The target was a pyridoxamine 5'-phosphate oxidase putative domain-containing protein from Euryarchaeota.

Target sequence: MSVPFKIPKMLKPEYDSMIRDNVISRIAFFGKDHPYIAPFLYVFDDKNLYFLSTRYGKKVELFSQNPAVSVEIEDVAPDMSTYRFVTLLGTLSEVTDDERKRAVKSHFVQLISDKKISEKSLYALGHSPTESLDKIIGEDRTMVWKLVDVKEIVALKNA

Starting minibinder: NEPIEVDEMSDEELYELAKELVEAAKQGADAYYDVLSRISPEVMEALIEFLQRRLAEGEGAGGDSPELFKDLQILLEALSMFSAFN

Computed backbone of the complex, before any changes:
Amino acid sequence: MSVPFKIPKMLKPEYDSMIRDNVISRIAFFGKDHPYIAPFLYVFDDKNLYFLSTRYGKKVELFSQNPAVSVEIEDVAPDMSTYRFVTLLGTLSEVTDDERKRAVKSHFVQLISDKKISEKSLYALGHSPTESLDKIIGEDRTMVWKLVDVKEIVALKNA
Amino acid sequence: NEPIEVDEMSDEELYELAKELVEAAKQGADAYYDVLSRISPEVMEALIEFLQRRLAEGEGAGGDSPELFKDLQILLEALSMFSAFN
């Protein structure tokens, strides 16, 4: 009889590194009749996850109604020869401090400057195709949400 | 301003909306976002589908200038990514 294969866990240094190296997450919200999942751009400052969002759409309504969420971040090769999955259970909180919002947006701009993400990712945030990169830092169109009260982290990888 | 909501928009209305977005983008990010944020998900889907059809006809086929055709291609890319995240 073969022993069942179990997927290895990632320890904190490894899943922090994986989170740092990716830019797309999925956030699951409580919906009225069904769960609702939307993709989010994020930055990680080695302590906190911050998500960038427009001020419109169903995700903003659901955040207002119930900010308890599940967040999934993954790094998967197209053929699944390598895979890493992180799920975090917590609560979204809007960052209202201007200094903190500017720091988060500056970090995102740095990721673009370092070519970790395409400048075209700004289209997801409703930025104009002609808008210069540095204008994102001071603009008010983009909300910043922070994941707080993290209750559980499940972090798995291939063997 | 009132939301852009219609049950059935004609291709002519969608074309005018696309040109409005192109022009707003040239004016600045606030003008672009002001128009964009008023577009319902249903109108956004129709606008994207219209742009896909129009641009598939090729440069010059719909009477668009080369400059407008390129602007519409960029707009389609921008709206597609916006729709995917919102």

All structures and binding outcomes described here were predicted by computation, and none was measured.

The first round made two substitutions in the binder, A29D and E77Q. Ala29, in a loop, had rested against target Glu131, while Glu77, on helix 4, had touched target Tyr123 and formed a salt bridge with target Lys120. The pair was strongly disfavored by the calculation, and the starting design remained the current lead. No reliable binding mode emerged. Placing an acid near Glu131 or removing the salt bridge could each have been responsible.

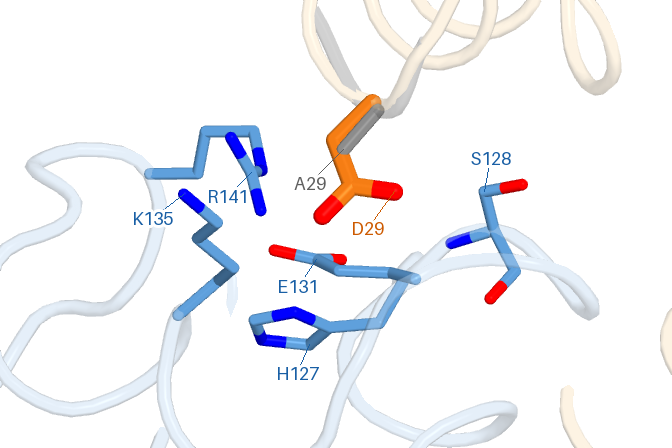
A29D laid onto the earlier pose near target Glu131, Lys135 and Arg141, with the old side chain gray, the new one orange and target residues blue. In every panel, a dashed line is a polar contact in that particular model; the discussion ignores those that don't recur across predictions.

Round 2 tested M9E at a loop position with no consistent target contact. Predicted affinity was essentially unchanged, and the substitution was not kept. Glu9 also stayed off the target, which probably explained the indifference, although binder Tyr33 picked up a contact with target Tyr56.

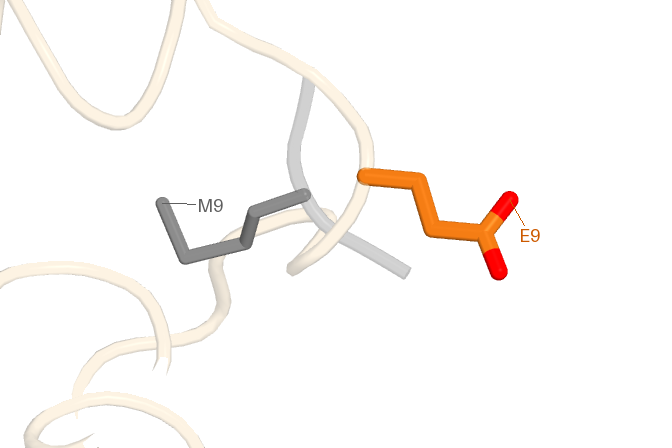
M9E, with the old binder laid onto the new pose and no target residue near enough to draw.

Round 3 combined A29H, beside target Glu131, with L36Q on helix 2, where leucine had lain against target Gly126. The variant was a far poorer predicted binder and could not be placed on the target with confidence. Histidine may have crowded the loop, or polar glutamine may have covered the glycine backbone less well than leucine.

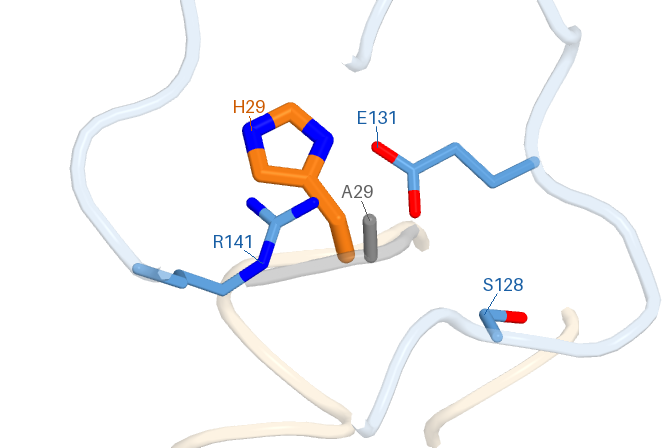
A29H laid onto the earlier pose, with target Ser128, Glu131 and Arg141.

Round 4 paired S37T with M81A. Ser37, on helix 2, had only grazed target Tyr56, whereas Met81, on helix 4, had spanned target Lys120, Ser121, Tyr123 and Ala124. Predicted affinity increased, and this variant became the current lead. Thr37 now sat against Tyr56, while Ala81 reached only Tyr123. The added methyl group of threonine plausibly improved packing on the ring, but neither substitution was tested alone.

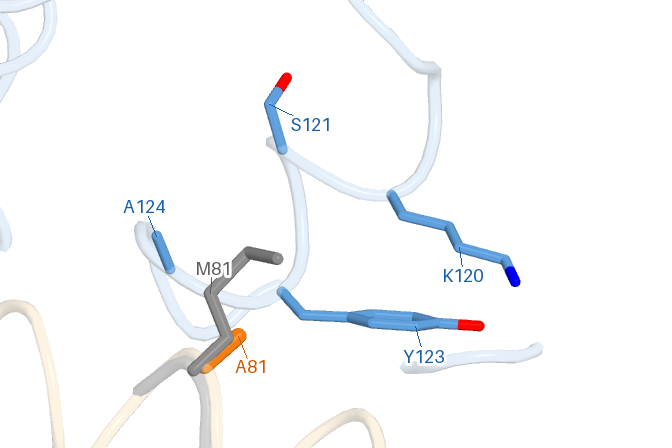
M81A, with target Lys120, Ser121, Tyr123 and Ala124.

In round 5, A29G removed the loop methyl group that had touched target Glu131. The change was computed to be favorable and was carried forward. Gly29 only brushed target Glu131 and Arg141, so added contact did not explain the gain. Glycine may have eased the turn into helix 2 or relieved crowding, a reading consistent with the earlier variants bearing aspartate and histidine here.

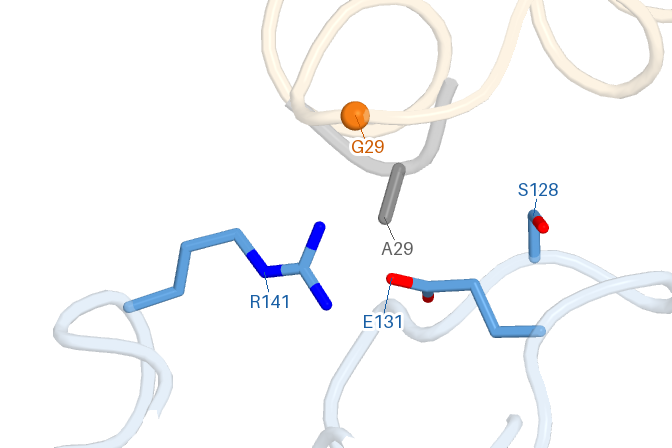
A29G, with target Ser128, Glu131 and Arg141.

Round 6 introduced A78F and F82S on helix 4. Ala78 had contacted target Tyr123, and Phe82 had lain across target Tyr56 and Gly126. Predicted affinity was much lower than for the current lead. The calculation found no dependable arrangement of the complex. Serine probably could not fill the space vacated by the ring, and the added bulk at position 78 may have compounded the problem.

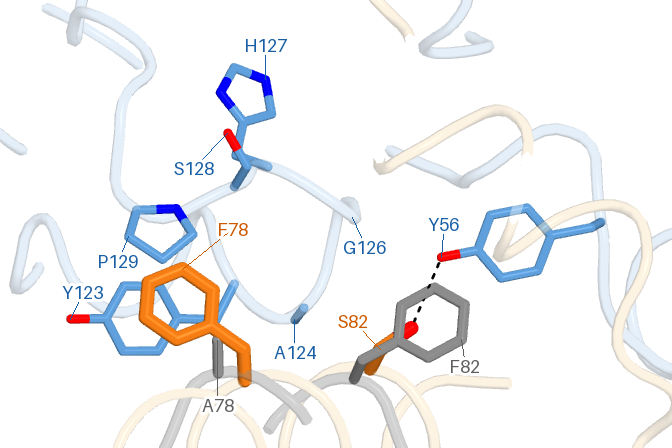
A78F and F82S, with target residues including Tyr56, Tyr123, Gly126 and Pro129.

Round 7 brought together D30N, L36F and F85Y. On helix 2, Asp30 had formed a salt bridge with target Arg141, and Leu36 had covered target Gly126. Phe85, on helix 4, had nestled among target Ile24, Pro39, Phe40, Leu41 and Ala124, its backbone hydrogen-bonded to target Lys59. The calculation strongly disfavored the combination. Neither Asn30 nor Phe36 held a steady contact. Tyr85 gained hydrogen bonds to the target backbone at Leu41 and Leu52 but lost Ile24, and binder Asn86 lost its hydrogen bond to Lys59. The new bonds apparently did not offset the losses, though no single substitution could be blamed.

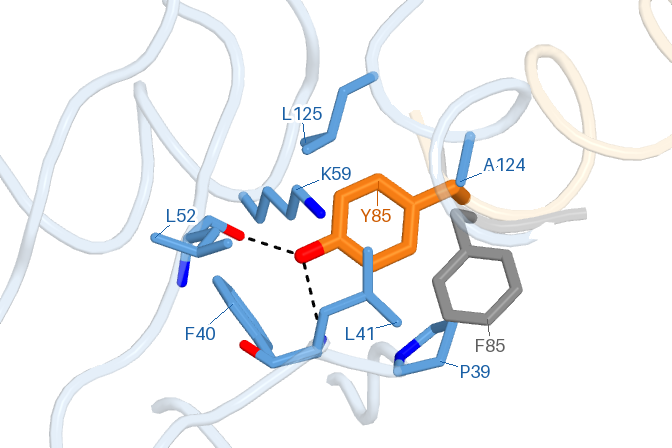
F85Y, with target residues including Pro39, Phe40, Leu41, Leu52 and Lys59.

Round 8 tried L36I alone, at the leucine facing target Gly126. The substitution was computed to be about neutral, and the current lead kept leucine. Ile36 preserved the contact, suggesting that an aliphatic side chain of this size sufficed, whatever its branching.

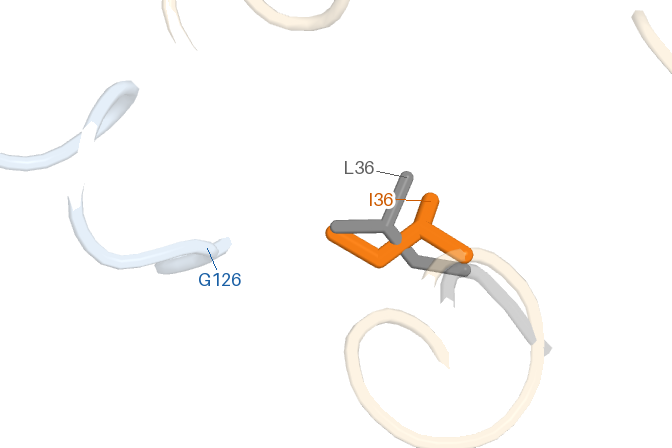
L36I, with target Gly126.

Round 9 combined F82E, at the ring over target Tyr56 and Gly126, with F85L, in the target pocket around Pro39 and Leu41. Predicted affinity decreased sharply. With no trustworthy pose, the new contacts could not be read. A charged group in place of one packed ring and a smaller side chain in place of the other likely undermined the hydrophobic center of the interface.

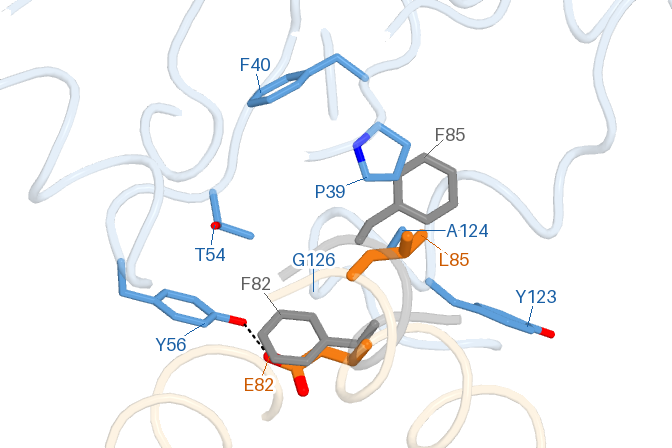
F82E and F85L, with target residues including Pro39, Phe40, Tyr56 and Gly126.

Round 10 made only F82I, again replacing the ring that met target Tyr56 and Gly126. This was a much poorer predicted binder than the current lead. Ile82 kept Gly126 but lost Tyr56, and binder Asn86 gave up its hydrogen bonds to target Lys59 and the Ala124 backbone. New contacts elsewhere, including a hydrogen bond from the Asn86 backbone to target Tyr36, did not compensate. Hydrophobicity alone therefore seemed insufficient: the flat ring probably both reached Tyr56 and helped seat the binder's C-terminus.

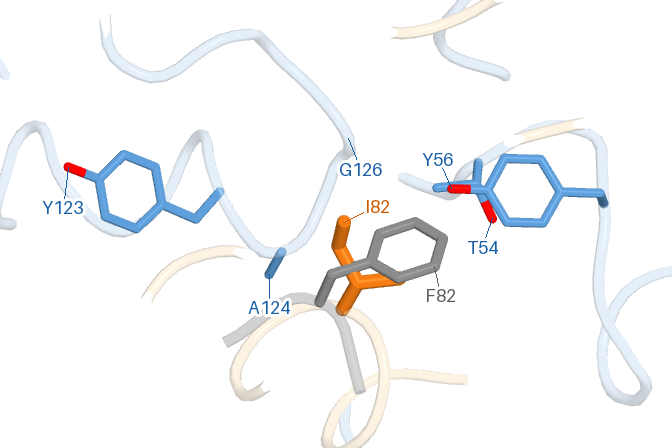
F82I, with target Thr54, Tyr56, Tyr123, Ala124 and Gly126.

Round 11 altered helix 4 with E77F, A78L and F82V. Glu77 had paired with target Lys120, Ala78 had met target Tyr123, and Phe82 had covered target Tyr56 and Gly126. The set was computed to be highly unfavorable. Phe77 kept its neighbors without the salt bridge, Leu78 extended to target Pro129, and Val82 made only glancing contacts. Binder Tyr32 and Ile74 lost Pro129, and binder Asp30 came near the like charge of target Glu131, suggesting that the interface had shifted.

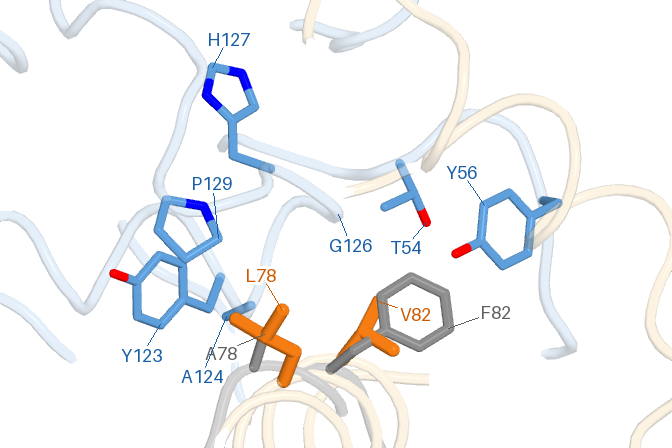
F82V and A78L, with target residues including Tyr56, Tyr123, Gly126 and Pro129.

Round 12 tested A25M with A78F. Ala25, on helix 1, had made a backbone hydrogen bond to target Thr130, and Ala78 had touched target Tyr123. Predicted affinity was lower. Both new side chains reached target Pro129, but the Thr130 bond disappeared, binder Tyr32 and Ile74 again lost Pro129, and binder Leu36 left target Gly126. The resemblance to round 11 suggested that bulk at position 78 displaced neighboring contacts, although that change was never isolated.

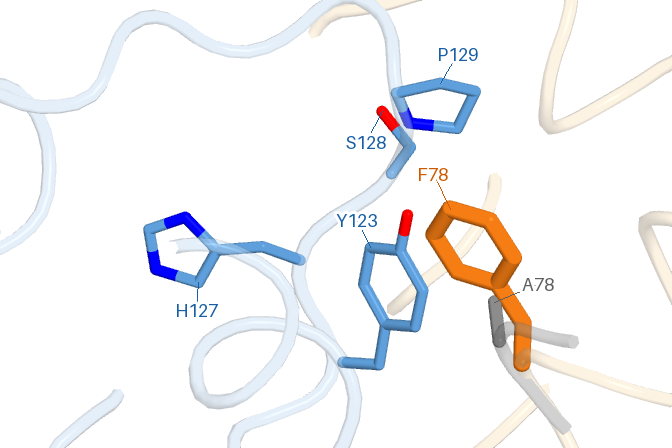
A78F, with target Tyr123, His127, Ser128 and Pro129.

Round 13 made E77D and F82M, at the partner of target Lys120 and the ring on target Tyr56 and Gly126. The calculation disfavored this variant by a wide margin. The shorter Asp77 scarcely reached Lys120 and formed no salt bridge. Met82 retained both of the ring's contacts and added target Thr54, while binder Asp30 approached another acid, target Glu139. Loss of the salt bridge was a plausible cause, but flexible methionine may also have been an inadequate replacement for a rigid ring.

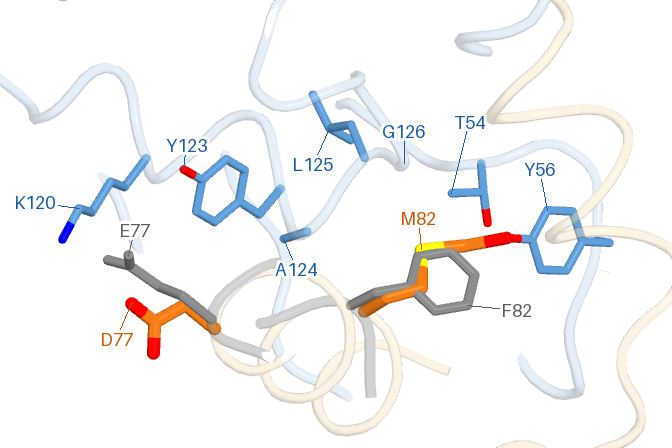
F82M and E77D, with target residues including Thr54, Tyr56, Lys120 and Tyr123.

Round 14 combined V43E, E45P and A81M. Val43 and Glu45, on helix 3, had made no lasting target contact, and Ala81 had touched only target Tyr123. The variant was a better predicted binder and became the current lead. Met81 again spanned target Lys120, Ser121, Tyr123 and Ala124. Glu43 and Pro45 stayed off the target, but nearby binder Pro41 now met target Tyr56. Restored packing or a subtly repositioned helix 3 could have helped. Since removing Met81 had also accompanied a gain, its own contribution remained uncertain.

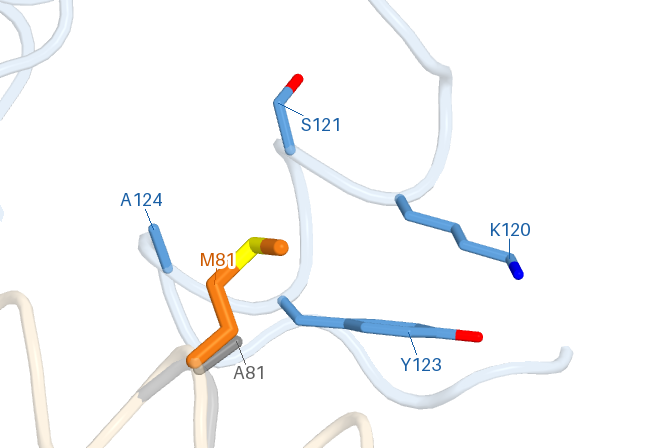
A81M, with target Lys120, Ser121, Tyr123 and Ala124.

Round 15 introduced S40L, E77M and F85I. Ser40, in a loop, had skimmed target Tyr56, Glu77 had bridged to target Lys120, and Phe85 had filled the target's hydrophobic pocket. Predicted affinity decreased greatly. Leu40 still only skimmed Tyr56, and Met77 kept its packing but could not pair charges. Ile85 reached just target Pro39 and Ala124, while binder Met81 lost target Ser121 and Ala124. An underfilled pocket and the missing salt bridge were the likely costs.

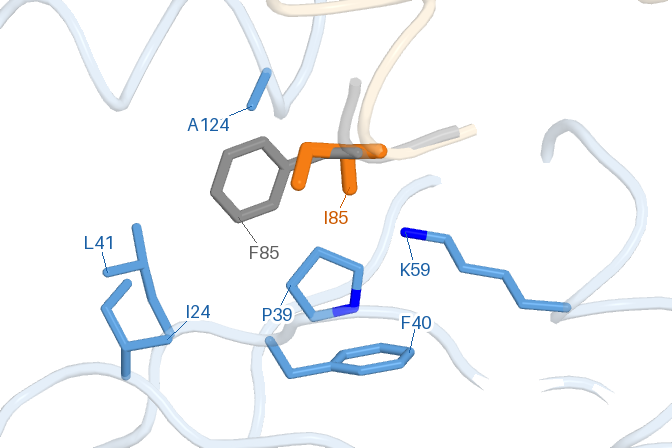
F85I, with target Ile24, Pro39, Phe40, Leu41, Lys59 and Ala124.

The best design overall came from round 14 and was a far better predicted binder than the start, with a confidently modelled interface. It carried A29G, S37T, V43E and E45P, with the original Met81 restored.

Final sequence: NEPIEVDEMSDEELYELAKELVEAAKQGGDAYYDVLTRISPEEMPALIEFLQRRLAEGEGAGGDSPELFKDLQILLEALSMFSAFN

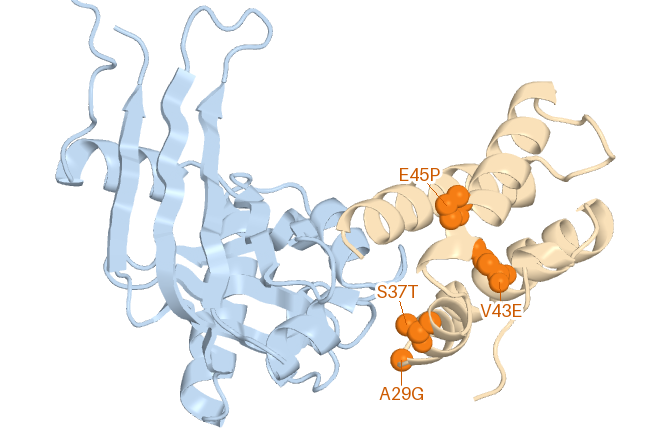
The final complex, with the target pale blue, the binder pale orange and side chains that differ from the start as orange spheres.

Taken together, the predictions favored a binder anchored by phenylalanines at positions 82 and 85, the first across target Tyr56 and Gly126 and the second among target Ile24, Pro39, Phe40, Leu41 and Ala124. The evidence was most direct for Phe82, as Phe85 was only changed in combination. Favored designs kept acids able to reach the target's basic residues, Glu77 for Lys120 and Asp30 for Arg141, and kept Asn86 hydrogen-bonded to target Thr54, Lys59 and Ala124. Binder Tyr32, Tyr33 and Ile74 covered the target loop from Gly126 to Pro129, while binder Thr37 and Pro41 met target Tyr56. The calculations preferred glycine at binder position 29, accepted leucine or isoleucine at 36, and accommodated methionine or alanine at 81. They disfavored variants that replaced either phenylalanine, broke a salt bridge, or put anything larger than alanine at position 29 or 78.